Side chain by side chain: a minibinder for ribosomal protein uL5

The surface this binder covers is a stretch of beta strands, bordered by loops and short helices, where hydrophobic side chains mix with polar and charged ones. It belongs to uL5, a protein of the bacterial large ribosomal subunit. The binder has 68 residues and three helices. All structures here are computed models, and all outcomes are predictions rather than measurements.

Target sequence: MDKTRFGKFYEKDVVPALMQELEVKNRHAVPAFSKVVLNVGLKPGIKDAKYIEAAEKTLTLISGQKPVKTLARKSISNFKIRQGMVVGIMVTMRGRRMYDFLDKLINVTLPRIRDFRGLPTESVDERGNLSIGFREFIAFPEIQPEDTDVMHGLEVAVVTTADTREAGIALLKAAGFPFREPKKAKK

Starting binder sequence: GELEDIVNEIHDMMHGMVIFAFDKSKFPPSFTFKLIRLEDKIMEGKFTEEDKKEYKELIKKIKEKFLQ

Backbone model:
């Protein structure tokens, strides 16, 4: 069997629930996960290649694939980044590796966040995609304390096939992403 | 070429936003996904002049928010 635990869960539990909730008759029109992009910023001025290499290995463990390092092509003064510096590490996960990562994200990483109250709905864009920022990297058990010396932020960008925020939130909730109650409008 | 330069700038902007801001009022998640979509169009050979105009406007907005 080539399908992951989360992939089976999506097909067997999430799809039928969404077909009913969204009143969709064709399962191929049901919102689905397309890809996950991990985006890691590196501290400006890090020059020691061993620390950059360690961070790269850690992201390989998290994603199950080798990430791509980004070198600045020009200076960006707001970031204090000079041309030629390694500014970040990025990896795009699709298919099986995407499903394995989503399983870990929902069931391991998010519960490990200190004082986590659920995701705000504002983290979902108008097309139903989810962005999660992590300042506390140890939510991922693969990240060692020494990696935090070089990593300055981690974004998880979950791309979906939803066309609307509402359909995206429905998909994400059905998949097990915890959302908090939206803040009430002004009184 | 030009498309490679655009992709590199997209990645620079995504890393910059992560490094300096998870303040949702400053950088909404739509910025990340618009950049990803533009890169997808480049990689698929579907990047149009309208997309290039959108790219330039988006980069301008991101850079302006870094100055605030």
């Amino acid at each position: 069997m080539d399908k992951t635990r989360f992939g089976k869960f999506y097909e067997k539990d999430v799809v039928p629930a969404l077909m009913q909730e969204l009143e969709v008759k064709n399962r191929h029109a049901v919102p689905a996960f397309s890809k996950v992009v991990l985006n890691v910023g590196l501290k400006p001025g890090i020059k020691d290649a061993k620390y950059i290499e360690a961070a790269e290995k850690t992201l390989t463990l998290i994603s199950g694939q080798k990430p791509v390092k980004t070198l600045a092509r020009k200076s960006i003064s707001n970031f204090k980044i000079r041309q030629g510096m390694v500014v970040g590490i990025m990896v795009t996960m699709r298919g099986r590796r995407m499903y394995d990562f989503l399983d870990k994200l929902i069931n391991v990483t998010l519960p490990r966040i200190r004082d986590f109250r659920g995701l705000p709905t504002e983290s979902v864009d108008e097309r139903g995609n989810l962005s999660i920022g992590f300042r506390e990297f140890i939510a991922f058990p693969e990240i060692q304390p020494e990696d935090t010396d070089v990593m300055h932020g981690l974004e998880v960008a979950v791309v979906t096939t939803a066309d609307t925020r509402e359909a995206g939130i429905a998909l994400l909730k059905a998949a097990g992403f915890p959302f908090r109650e939206p803040k009430k409008a002004k009184k | 070429g030009e498309l490679e330069d655009i992709v590199n700038e997209i990645h620079d902007m995504m890393h910059g936003m992560v490094i300096f801001a998870f303040d949702k009022s400053k950088f909404p998640p739509s910025f990340t996904f618009k950049l990803i979509r533009l890169e997808d169009k480049i990689m698929e050979g579907k990047f149009t002049e309208e997309d290039k105009k959108e790219y330039k406007e988006l980069i301008k907005k991101i850079k302006e928010k870094f100055l605030q």

Each design is made from, and compared with, the best so far, called the reference.

The first design carries V18F in helix 1, where the binder's Val18 rests against the target's Asn39, Gly153, Leu154 and Glu155. The substitution is predicted to be strongly deleterious. No reliable bound arrangement emerges, perhaps because a bulky, wholly nonpolar ring fits poorly on this partly polar patch.

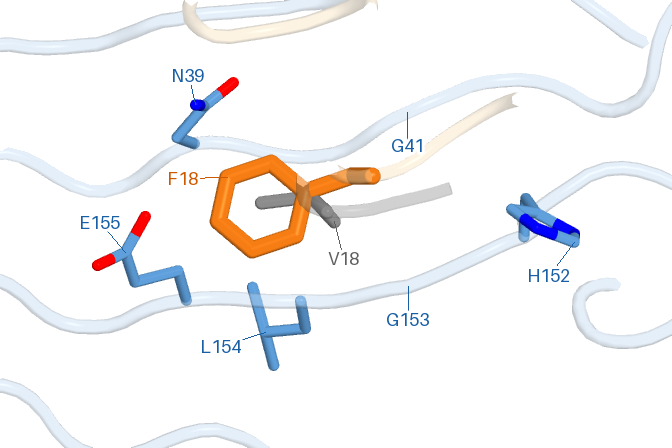
V18F near target Asn39, Gly153, Leu154 and Glu155, with the old side chain gray, the new one orange and target residues blue. Throughout, dashed lines are the polar contacts of just the one model drawn; the discussion ignores those that don't recur across predictions.

F20H replaces a helix 1 phenylalanine that touches the target's Phe79. Computed binding goes up, and this becomes the reference. His20 makes no lasting target contact, and binder Phe66 loses target Asn78 and Phe79. However, binder Ala21 now meets target Glu155, while binder Lys24 reaches target Ser123 and hydrogen-bonds to the Ser131 backbone, so the benefit may be indirect.

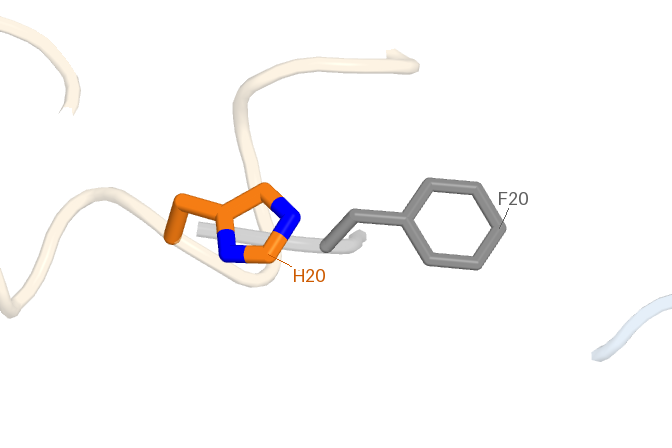
F20H, with the old binder laid onto the new pose and no target residue near enough to draw.

F22G removes a loop side chain that lies against the target's Arg135. Computed binding drops sharply. Gly22 has no stable partner, the binder shifts, and its Met14 loses a backbone hydrogen bond to target Asn39. A side chain here probably helps seat the binder, and glycine may also loosen the loop.

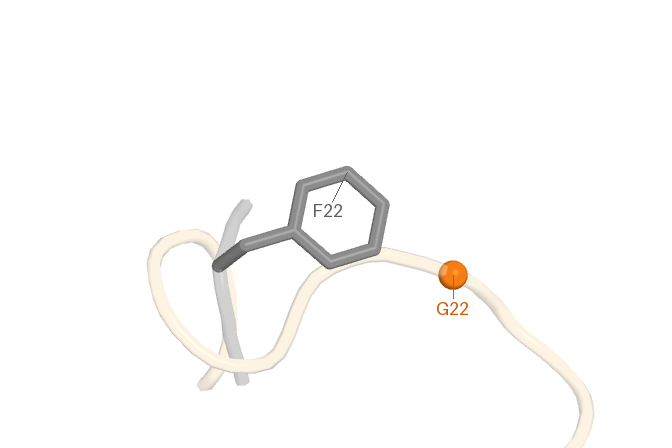
F22G, with the old binder overlaid on the new pose and no target residue within drawing range.

F33Y adds a hydroxyl to a helix 2 ring nestled among the target's Asp125, Asn129, Leu130, Ser131, Ala157, Val158 and Val159. It is predicted to be severely damaging, and the binder cannot be placed with confidence. The pocket likely lacks the room or a suitably placed hydrogen-bond partner for the hydroxyl.

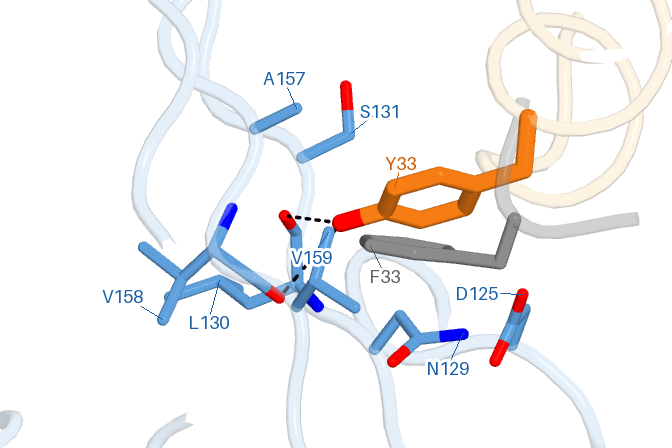
F33Y among target Asp125, Asn129 to Ser131 and Ala157 to Val159.

H15S shortens a helix 1 histidine that hydrogen-bonds to the target's Asn39, Thr70 and Val40 backbone and lies over Gly88, Ile89 and Met90. The change is predicted to be deleterious. Serine keeps the Thr70 bond and touches target Val87, but seems too short to bridge to the other partners.

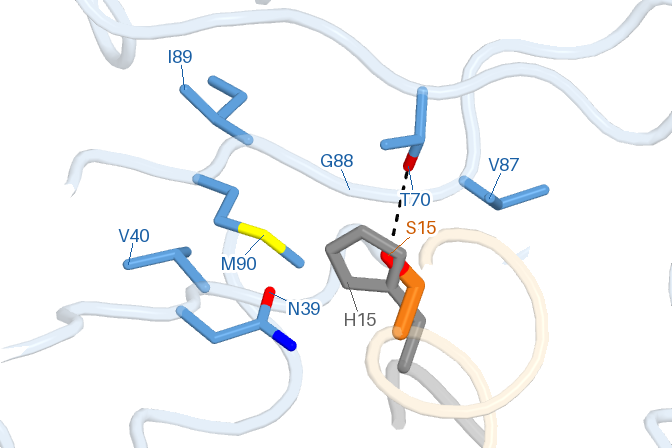
H15S with target Asn39, Val40, Thr70 and Val87 to Met90.

D12I replaces a helix 1 aspartate that only grazes the target's Thr70. It is predicted to be beneficial and joins F20H in the reference. Ile12 settles against target Ala72, Ile76 and Val87, a nonpolar patch that plausibly suits hydrocarbon better than charge. Nearby, binder Asp5 gains a salt bridge to target Lys74, and binder Asn8 a hydrogen bond to the backbone of target Leu71.

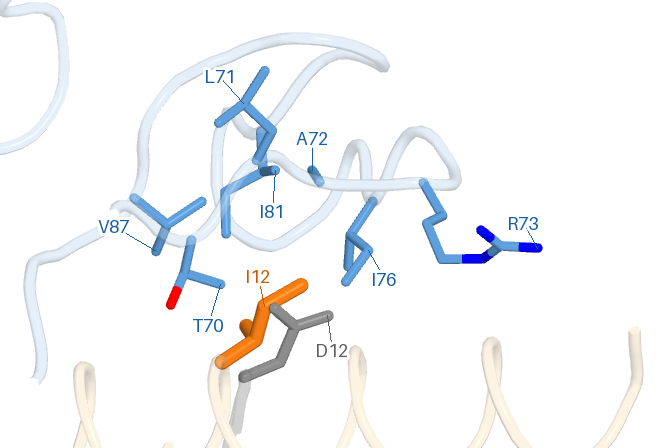
D12I beside target Thr70, Ala72, Ile76 and Val87.

H11R changes a helix 1 histidine that leans on the target's Met90. The effect is predicted to be neutral, so the reference stands. Arginine touches the same methionine, and its charge apparently finds no new partner.

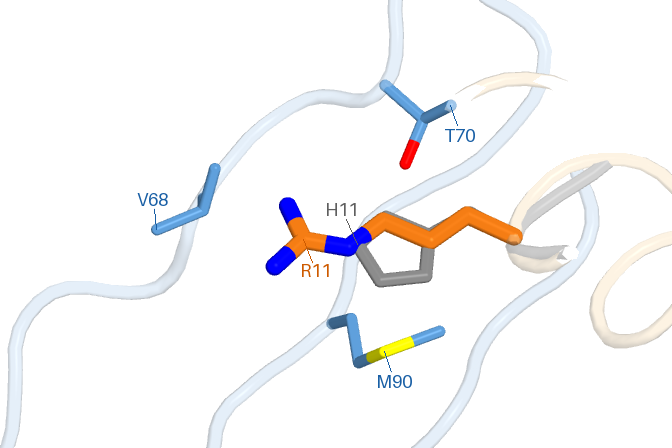
H11R near target Val68, Thr70 and Met90.

The next design pairs I19P with F22M. The binder's Ile19, late in helix 1, touches target His152, and its Phe22 now touches target Gly133 and Arg135. Computed binding falls steeply. Pro19 holds no persistent contact, Met22 keeps only Gly133, and the binder's Met14 and His15 lose their hydrogen bonds to target Asn39. Those losses may explain the fall, but this design cannot separate the two substitutions.

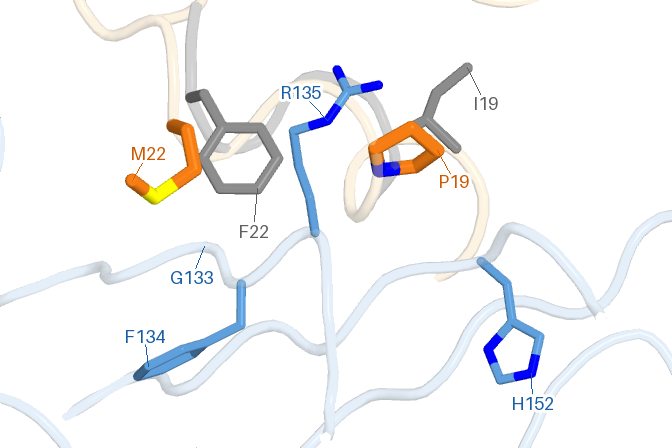
I19P and F22M with target Gly133, Phe134, Arg135 and His152.

I19N, on its own, puts a polar amide in place of the isoleucine beside target His152. It is predicted to be highly damaging. The model offers no dependable placement, so contacts cannot say why, though an amide may be costly to shield from water here.

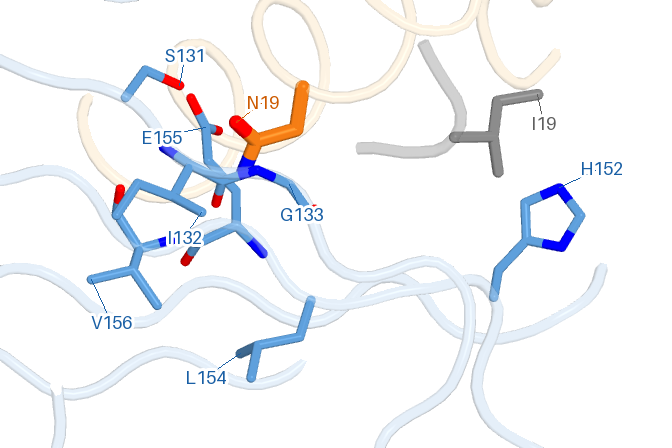
I19N laid onto the earlier design's pose, near target Gly133, His152, Leu154 and Glu155.

F22L trades the loop's aromatic ring, against target Gly133 and Arg135, for a branched aliphatic group. It is predicted to be tolerated but is not carried forward. Leucine keeps both contacts, suggesting that aromaticity is dispensable.

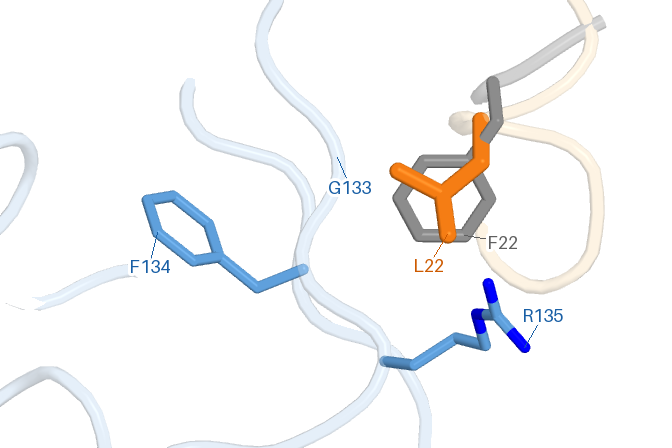
F22L beside target Gly133, Phe134 and Arg135.

I19Q and F22G together alter the residues facing the target's His152, Gly133 and Arg135. Computed binding goes far down, with no trustworthy pose. Since F22G alone is already strongly unfavorable in an earlier reference, the share due to glutamine is unclear.

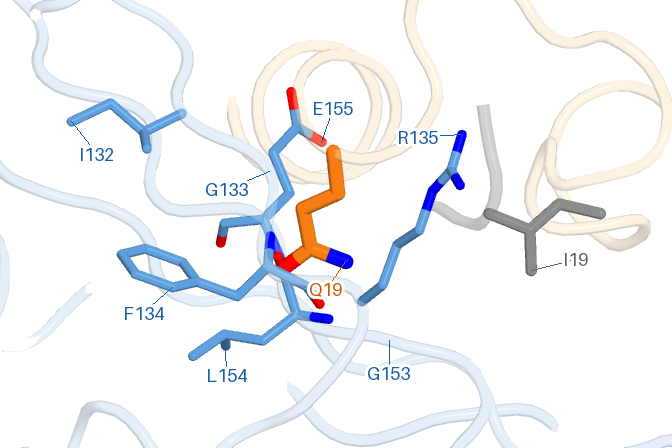
I19Q laid onto the earlier design's pose, near target Gly133, Arg135, Leu154 and Glu155.

V18H returns to the valine that, in this reference, touches target Gly153 and Leu154. Computed binding is about unchanged, and valine stays. His18 instead meets target Asn39 and Glu155. Being smaller and more polar than phenylalanine, histidine may be easier to accommodate beside them.

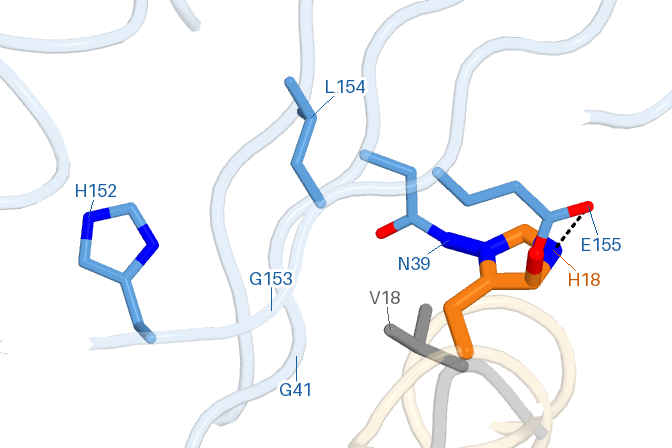
V18H with target Asn39, Gly153, Leu154 and Glu155.

D5Q and H15Q both alter helix 1. Binder Asp5 forms salt bridges with target Arg73 and Lys74, while binder His15 links target Asn39, Val40 and Thr70. The pair is predicted to be deleterious. Gln5 loses both bridges, and Gln15 retains only the Asn39 hydrogen bond while touching target Thr70 and Gly88. The missing charge, the thinner network or both could be responsible.

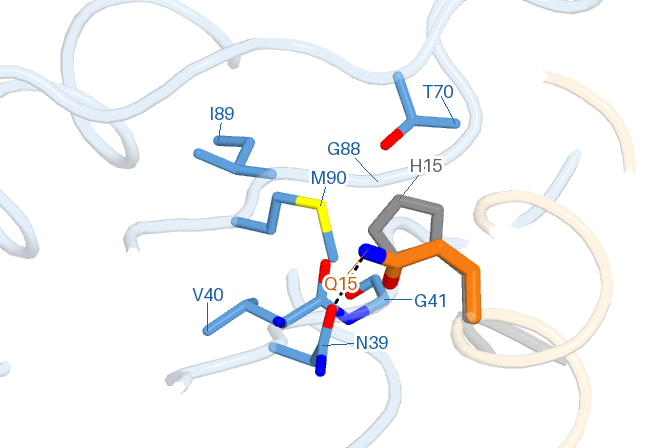
H15Q near target Asn39, Val40, Thr70 and Gly88.

F22A comes with I36F, changing the loop residue on target Gly133 and Arg135 and a helix 2 isoleucine on target Val37 and Val159. Computed binding goes down. Ala22 reaches only Gly133, whereas Phe36 keeps both valines and adds target Ala157. Losing Arg135 is a plausible cause, though the larger ring at 36 could also contribute.

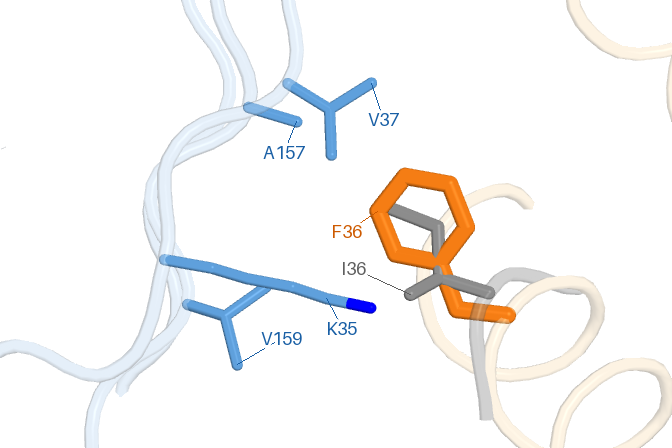
I36F with target Lys35, Val37, Ala157 and Val159.

I36L moves the branch point of that same side chain on target Val37 and Val159. It is predicted to be neutral, and isoleucine remains. Leucine touches only Val37, so this hydrophobic spot appears to allow some variation in shape.

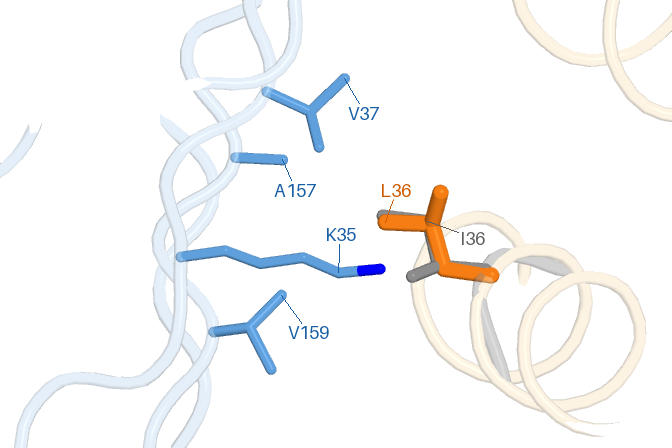
I36L with target Lys35, Val37, Ala157 and Val159.

M14Q and T32R span two helices. Binder Met14 touches target Met90 and bonds through its backbone to Asn39, while binder Thr32 hydrogen-bonds to target Glu155. The pair is predicted to be tolerated, leaving the reference as it is. Gln14 merely brushes Asn39, but Arg32 forms a salt bridge with Glu155 and touches target Ala157. A gain may offset a loss, or neither may matter much.

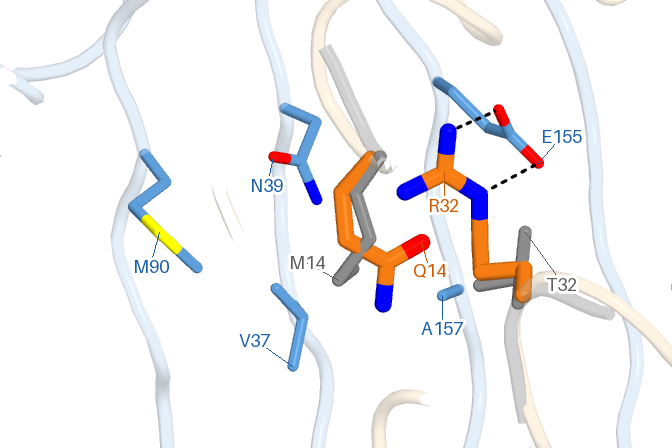
M14Q and T32R near target Asn39, Met90, Glu155 and Ala157.

I19P is now paired with F66L. Binder Ile19 touches target His152, and binder Phe66, in helix 3, touches target Phe79 in this reference. The combination is predicted to be advantageous and is kept. Pro19 and Leu66 preserve those contacts, and binder Leu67 gains target Asn78 and Phe79. Helix 3 may sit more snugly, but neither substitution is tested alone. Proline's effect seems to depend on its company, given the opposite result alongside F22M.

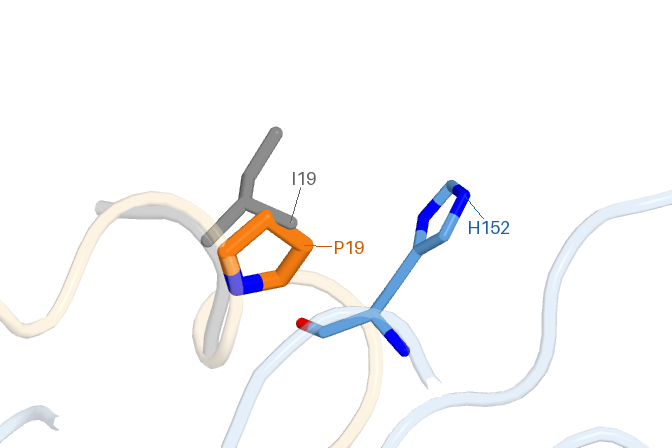
I19P next to target His152.

This last design, carrying D12I, I19P, F20H and F66L, is the best overall. Its computed binding is far better than that of the start, and its interface is modeled with confidence.

Final binder sequence: GELEDIVNEIHIMMHGMVPHAFDKSKFPPSFTFKLIRLEDKIMEGKFTEEDKKEYKELIKKIKEKLLQ

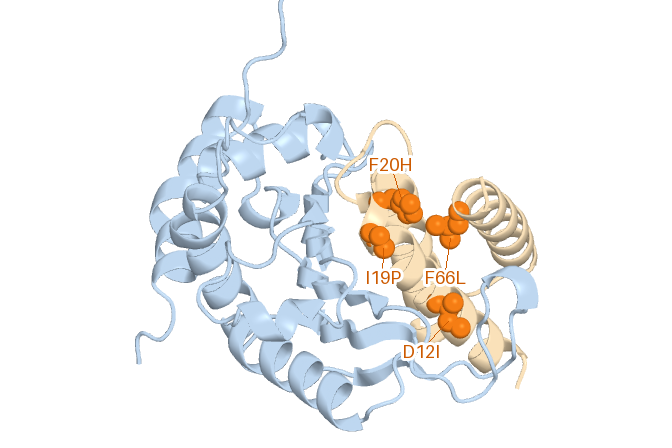
The final complex, with the target pale blue, the binder pale orange and side chains that differ from the start as orange spheres.

For this face of uL5, the predictions favor a binder anchored by histidine at 15, linking the target's Asn39, Val40 and Thr70, and phenylalanine at 33, in the pocket by target Leu130 and Val159. They favor a hydrophobic residue such as isoleucine at 12, and phenylalanine or leucine at 22 to reach target Arg135. Valine or histidine serves at 18, isoleucine or leucine at 36, and histidine or arginine at 11. Histidine is preferred to phenylalanine at 20, and proline at 19 is supported only together with leucine at 66. The best model also keeps acidic residues at 4, 5 and 40 opposite the target's Arg73, Lys74 and Lys35, though their separate value is untested.

The predictions argue against tyrosine at 33, phenylalanine at 18, asparagine at 19, glycine at 22 and a side chain at 15 too short to span its hydrogen-bond partners.